Redesigning a nanobody against a bacterial cupin domain

The target is a bacterial protein containing a cupin type-2 domain, a fold built from β-strands.

Target sequence: MERSEKAPPYSTLNKIAGALDIEATSQLSGYDYEILGAGKPGKNMEPFIIHAPFEITKLYSHEGEEFMYILEGRLEFIYGEATYILEQGDNVYFDSCIPHSGKSLGDKQSRVLMVIYFYKRNRQ

Starting nanobody: QVQLVESGGGLVQAGDSLRLSCAASGRTDGIIAMGWFRQAPGKERERVASIMVIFDITDYADSVKGRFTISRDNAKRTLYLQMNTLKPEDTAVYYCAAQYSSGSVYWGQGTQVTVSS

Predicted complex (target, then binder):
Amino acid sequence: MERSEKAPPYSTLNKIAGALDIEATSQLSGYDYEILGAGKPGKNMEPFIIHAPFEITKLYSHEGEEFMYILEGRLEFIYGEATYILEQGDNVYFDSCIPHSGKSLGDKQSRVLMVIYFYKRNRQ
Amino acid sequence: QVQLVESGGGLVQAGDSLRLSCAASGRTDGIIAMGWFRQAPGKERERVASIMVIFDITDYADSVKGRFTISRDNAKRTLYLQMNTLKPEDTAVYYCAAQYSSGSVYWGQGTQVTVSS
């Protein structure tokens, strides 16, 4: 029985995130963000690995929903008027239209699995 | 599909600064990341800097950290690369790239940057 206290290794999460597709690292990916499932055409969900910055410079909003799971470290998460401290193993699922941002706390960047679901896009 | 046109390349001396621009036109909806790559003669093309367009999270190759800055102006549909403290090793053709959520990657034609010692 797996315990939820520790995040699985990155390689394990990459395999899980790509279970329905061929795993590929995007040419545009790097350490601070990595695009997962890059080989799947027509993705409605955009999975990323993010190493969060240490400073919040602005808040973001967009249409859609987001899911975050803290793989390592600690994240200060701003959502609307609230602030949350997220620890390794914590997760949040939220509406992207509410202004939000996050930053790493402590000495190490927080490593975060992020999945962004975009609403169906208009073809206008 | 997006069309990408780079500009701002040229011949400069070591220690100089240069700013590259990449104008995007056509379909930009669905682009999730953009970046700059470079290819020196006899070498493989390498990623220099990239940006996740939703949150403006940037990533840099180790060789350019602290010297180069990627940014974008969404209103002008333009991606920038500010290159400071240029070295002869930065000499290359610089390419702009954009990746769609579909996985497709589109490239510009490139702009030459030459740094003399």

The site combines a target loop running from Ser26 to Asp32, strand residues such as Tyr33, Phe48 and Ile116, and a polar cluster of His62, Glu66 and His100 beside Tyr60. Numbering is sequential along each chain, not by an antibody scheme. All structures and changes in binding described here are computer predictions, with no laboratory measurement behind them. Replacements are always in the nanobody, and each design is built on and compared with the running best, initially the starting sequence.

1. F55S+G103P. Nanobody Phe55, in CDR2, lies against target Tyr60, Glu66, His100, Met114 and Ile116, while CDR3's Gly103 grazes target Ala38. The design ranks far worse, and no reliable complex emerges. Serine may leave the ring's pocket empty, or proline may distort CDR3; the two effects cannot be separated.

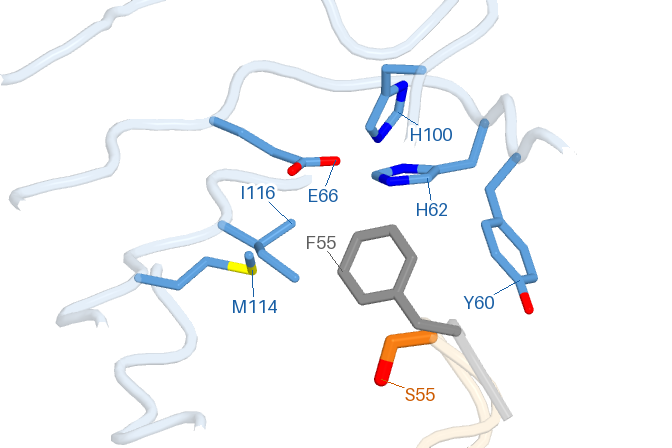
F55S laid onto the earlier pose near target Tyr60, His100 and Met114, with the old side chain gray, the new one orange and target residues blue. The close-ups each come from a single predicted structure, whose polar contacts are dashed; the text follows the consensus of the predictions, so the two can differ.

2. G30D+I54L. Gly30 in CDR1 brushes target Arg121, and Ile54 in CDR2 rests on target Ile116 and Phe118. The ranking is about the same, so neither replacement is kept. Asp30 finds no lasting partner. Leu54 retains both hydrophobic neighbours and adds target His62, suggesting that either branched side chain fits.

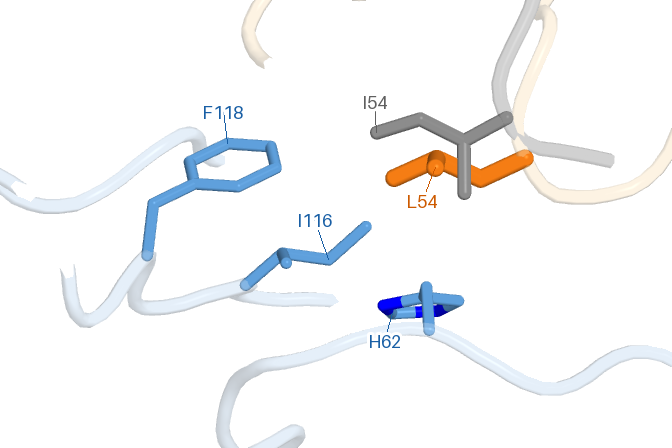
I54L with target His62, Ile116 and Phe118.

3. S50L. CDR2's Ser50 touches target Leu28 and hydrogen-bonds to its backbone and to target Tyr33. This design ranks far worse, with no dependable pose to inspect. Leucine cannot make those side-chain hydrogen bonds, which may matter in this sequence background.

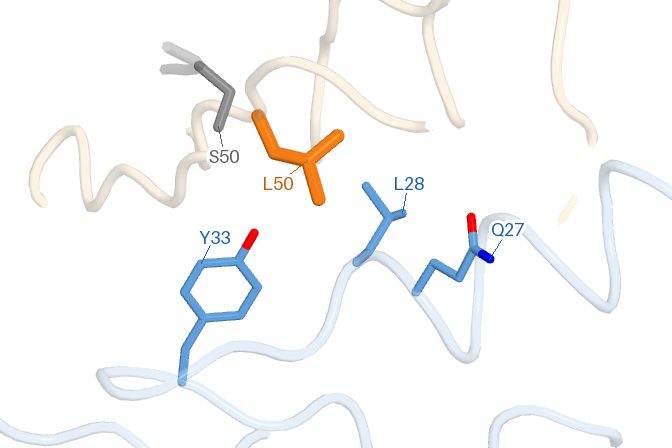
S50L with target Gln27, Leu28 and Tyr33.

4. D29W. Asp29, in CDR1, has no steady contact with the target. With tryptophan there, the design ranks far worse and its placement is uncertain. The contacts do not explain this, though so large a ring might disturb the loop.

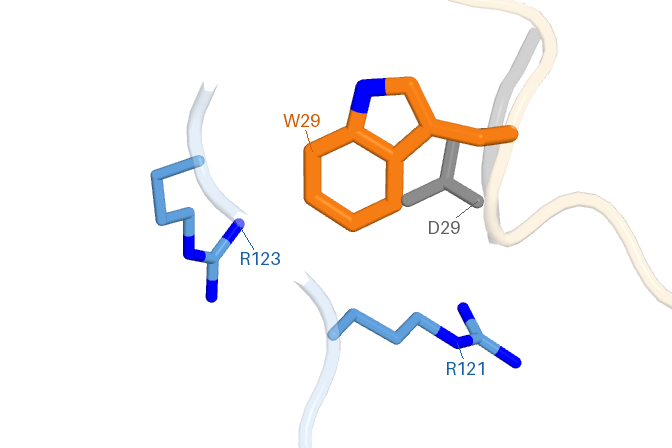
D29W laid onto the earlier pose near target Arg121 and Arg123.

5. I32H+Q99L. Ile32 in CDR1 sits against target Ile35 and Glu46; Gln99 in CDR3 hydrogen-bonds to target Ser26 and touches Leu28. The pair ranks far worse and yields no trustworthy pose. One replacement makes a hydrophobic contact polar and the other removes a hydrogen-bonding group, so either could be responsible.

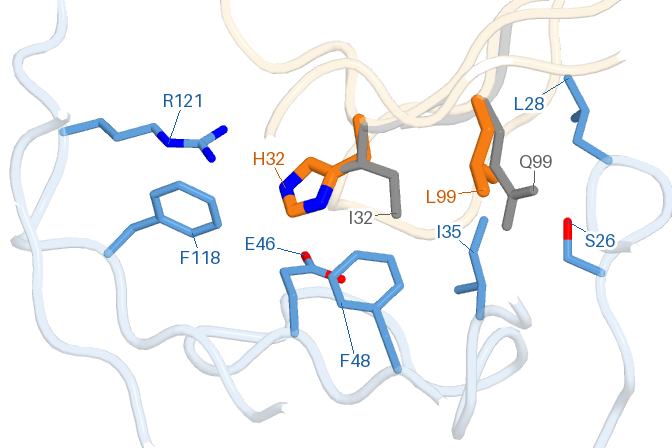
I32H+Q99L laid onto the earlier pose near target Ser26, Leu28, Ile35 and Glu46.

6. S101R. Ser101, in CDR3, only skims target Lys40, Lys43, Glu46 and Arg121. The design ranks far better and becomes the running best. Arg101 lies against target Glu46 and Phe118, so the gain plausibly comes from a long side chain reaching surface that serine cannot. Glu46's negative charge may help, although no salt bridge is seen. The gain comes despite the like charge of nearby target Arg121 and a lost contact between nanobody Met52 and target Ile50.

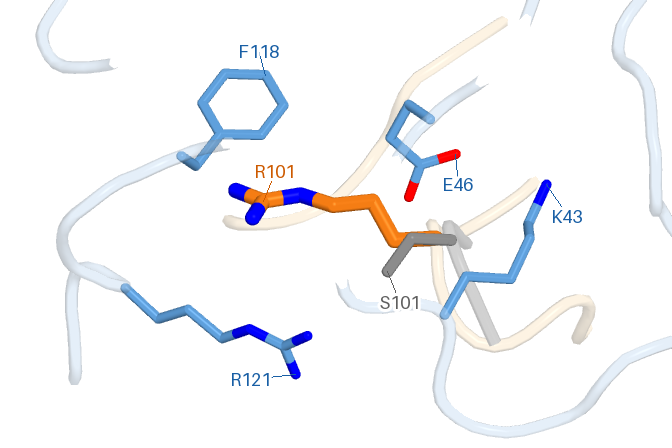
S101R with target Lys43, Glu46, Phe118 and Arg121.

7. D56Q. Asp56, in CDR2, forms a salt bridge with target Lys58. The replacement ranks worse, and the S101R design stays the running best. Gln56 makes only glancing contact with target Lys58 and Tyr60, and nanobody Ile54 trades target Phe48 for His62. A longer, neutral side chain apparently suits this polar spot less well than a short carboxylate.

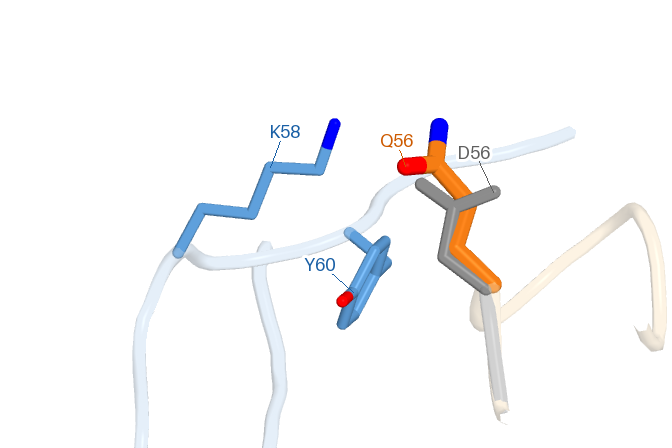
D56Q with target Lys58 and Tyr60.

8. I32H+F55I. Nanobody Ile32 touches target Ile35 and Glu46. Phe55 contacts target Tyr60, His100, Met114 and Ile116, and its backbone hydrogen-bonds to Tyr60. Together the replacements rank far worse. His32 stays on Ile35 and gains a hydrogen bond to Glu46. Ile55 keeps the backbone bond but loses His100 and Ile116, while nanobody Ile57 and Asp59 slip off target Ile50 and Tyr33, respectively. An underfilled pocket is a likely cause, but His32 cannot be ruled out.

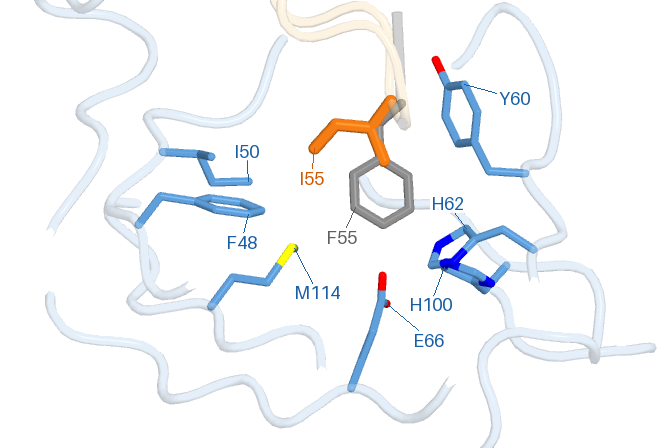
F55I with target Tyr60, His100 and Met114.

9. A33W. Nanobody Ala33, in CDR1, nestles against target Leu28 and Tyr33. The result ranks far worse, without a credible pose. Where a methyl group already meets the target, an indole ring probably has no room.

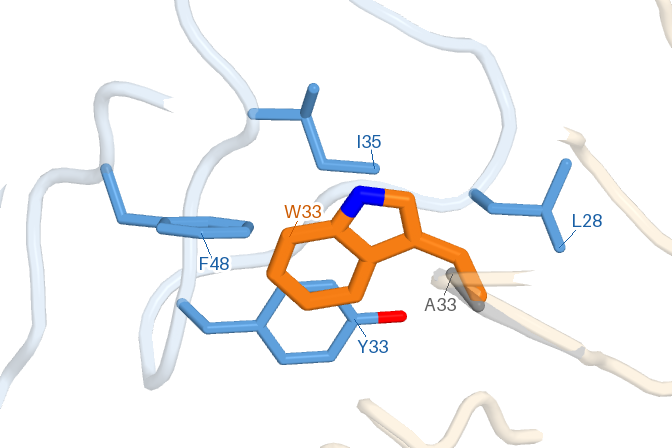
A33W laid onto the earlier pose near target Leu28, Tyr33, Ile35 and Phe48.

10. D29G. In the running best, Asp29 just brushes target Asn122. The ranking hardly moves, and glycine is not adopted. Gly29 has no steady target contact, so the aspartate side chain seems dispensable, even though tryptophan fares badly in its place.

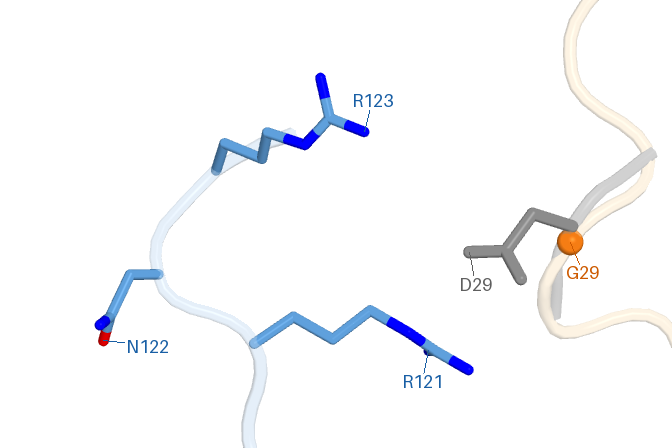
D29G with target Arg121, Asn122 and Arg123.

11. D29E+Q99W. Nanobody Asp29 lightly touches target Asn122, and Gln99 hydrogen-bonds to target Ser26. This combination ranks far worse and has no reliable pose. Crowding by Trp99 near the target loop is the likelier cause, since lengthening an acid is a mild change, but neither replacement is tested alone.

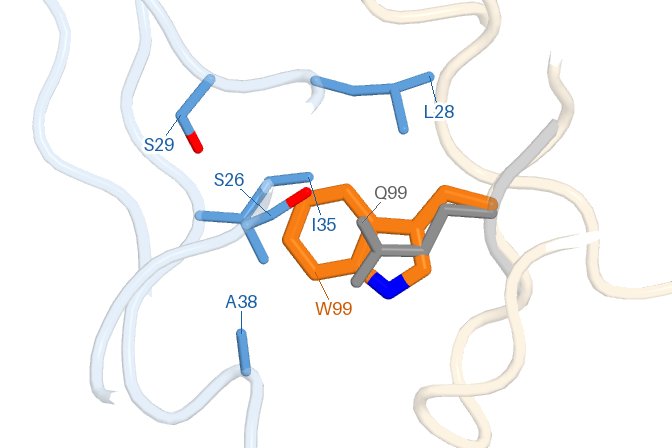
Q99W laid onto the earlier pose near target Ser26, Leu28 and Ser29.

12. S102T. CDR3's Ser102 grazes target Lys40, Pro41 and Gly42. The design ranks level with the running best and is not kept. Thr102 still only brushes Lys40 and Pro41, so its extra methyl group seems to find little to cover.

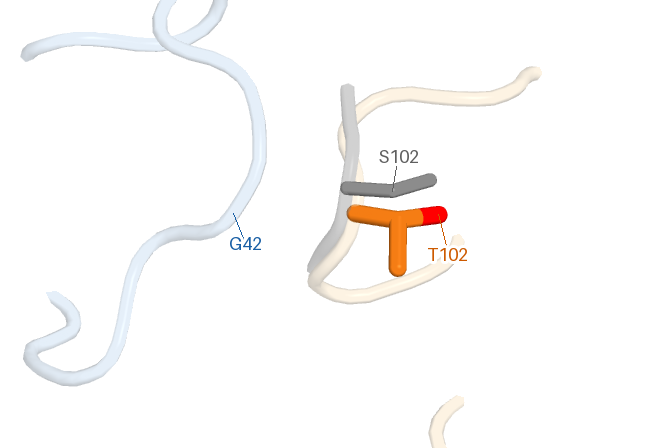
S102T with target Gly42.

13. S102Q. The same serine, lightly touching target Lys40, Pro41 and Gly42, becomes glutamine. Again the ranking is essentially unchanged, and serine stays. Gln102 skims the same residues, suggesting an exposed rim position that accepts polar side chains without rewarding length.

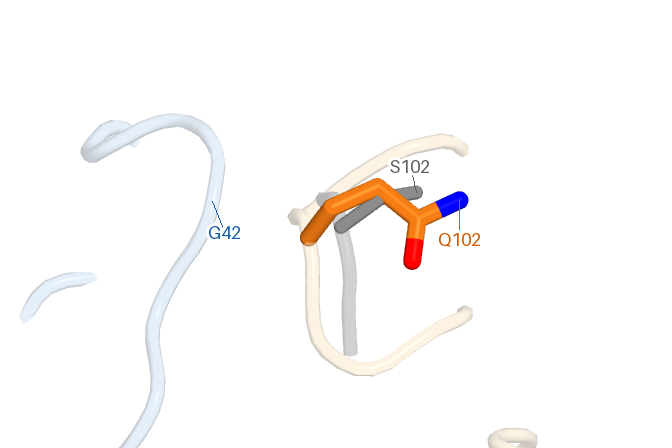
S102Q with target Gly42.

14. S50L+F55Y. Nanobody Ser50 hydrogen-bonds to target Tyr33 and the Leu28 backbone; Phe55 sits among target Tyr60, His100, Met114 and Ile116. The design ranks better and takes over as the running best. Tyr55 keeps those contacts and the backbone bond to Tyr60, and adds hydrogen bonds to target His62, Glu66 and His100. Leu50 lies against target Leu28, Ser29 and Tyr33. Meanwhile, nanobody Arg47 leaves Leu28, and nanobody Asp56 loses its salt bridge. A hydroxyl that satisfies the polar cluster is an appealing explanation, but F55Y is never tested alone. S50L ranks far worse in design 3, so its effect appears to depend on having Tyr55, Arg101 or both.

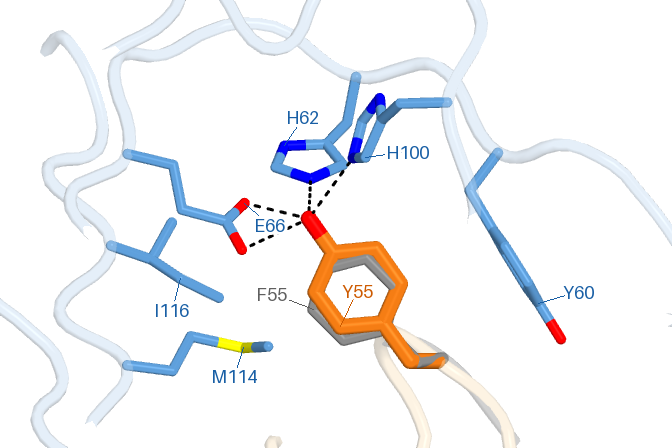
F55Y with target Tyr60, His62, Glu66, His100, Met114 and Ile116.

15. D56L. Nanobody Asp56 now hydrogen-bonds to target Tyr60. Leucine here ranks far worse. It scarcely reaches target Lys58 or Tyr60, and the pose shifts: nanobody Asp59 no longer rests on target Asp32 and Tyr33, nor nanobody Gln99 on target Leu28. Taken with D56Q, this suggests that the carboxylate helps seat CDR2, whichever partner it uses.

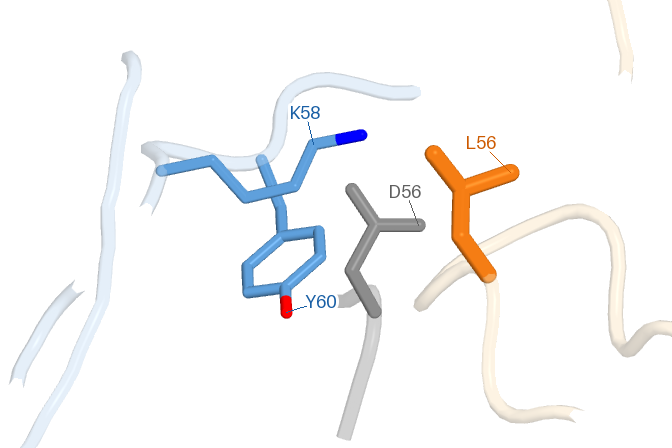
D56L with target Lys58 and Tyr60.

16. T28D+D29T. Neither Thr28 nor Asp29 of CDR1 holds a steady target contact. There is no real change in rank, and the pair is dropped. The new residues also stay clear of the target. Nanobody Asp56 switches from target Tyr60 back to Lys58, and nanobody Ile54 from target Phe48 to His62, so these alternatives may be nearly equivalent.

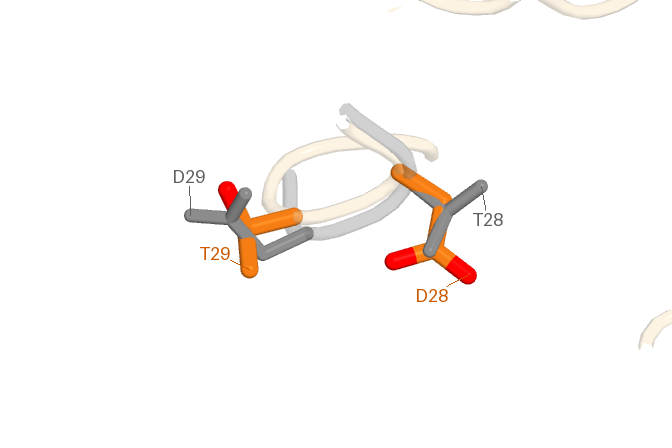
T28D+D29T, with no target residue close enough to draw.

17. G35L. Nanobody Gly35, at the end of CDR1, barely reaches target Leu28. The design ranks far worse and is set aside. Leu35 does press on Leu28, but nanobody Ala33 and Leu50 both lose their hold on it. The added bulk probably intrudes on the hollow that receives the target's leucine.

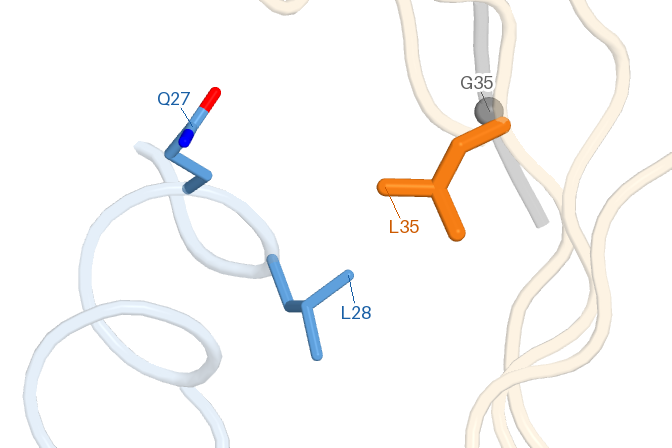
G35L with target Gln27 and Leu28.

The best design overall is design 14, carrying S50L+F55Y+S101R. It ranks far better than the start, and its interface is predicted with confidence.

Final nanobody: QVQLVESGGGLVQAGDSLRLSCAASGRTDGIIAMGWFRQAPGKERERVALIMVIYDITDYADSVKGRFTISRDNAKRTLYLQMNTLKPEDTAVYYCAAQYRSGSVYWGQGTQVTVSS

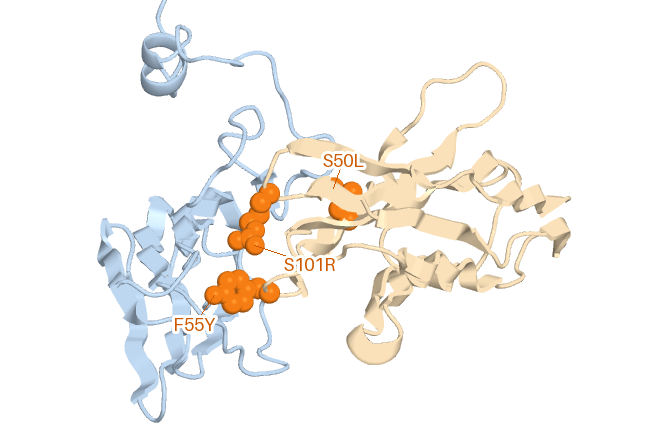
The whole final complex, with the target pale blue, the nanobody pale orange and side chains that differ from the start as orange spheres.

The predictions favor a binder that fills one pocket on the target and leaves room for the target's protruding Leu28. For the pocket, they favor an aromatic ring at nanobody position 55, with tyrosine in the best design lying against target Met114 and Ile116 and hydrogen-bonding to His62, Glu66 and His100. Beside it, they favor a branched hydrophobic residue at 54 and aspartate at 56, facing target Lys58 and Tyr60. Arginine at 101, reaching target Glu46 and Phe118, gives the clearest single gain.

Around target Leu28, the predictions favor keeping nanobody Ala33 and Gly35 small, with Phe37, Ala97 and Val105 completing the lining. Leu50 fits there in the company of Tyr55 and Arg101. Nanobody Ile32 and Gln99 are worth retaining, though their replacements are tested only in pairs. Nanobody positions 28 to 30 and 102 offer no gain from the residues tried. The changes to avoid are bulk at 33 or 35, tryptophan at 29, loss of the acid at 56 and, probably, loss of the ring at 55.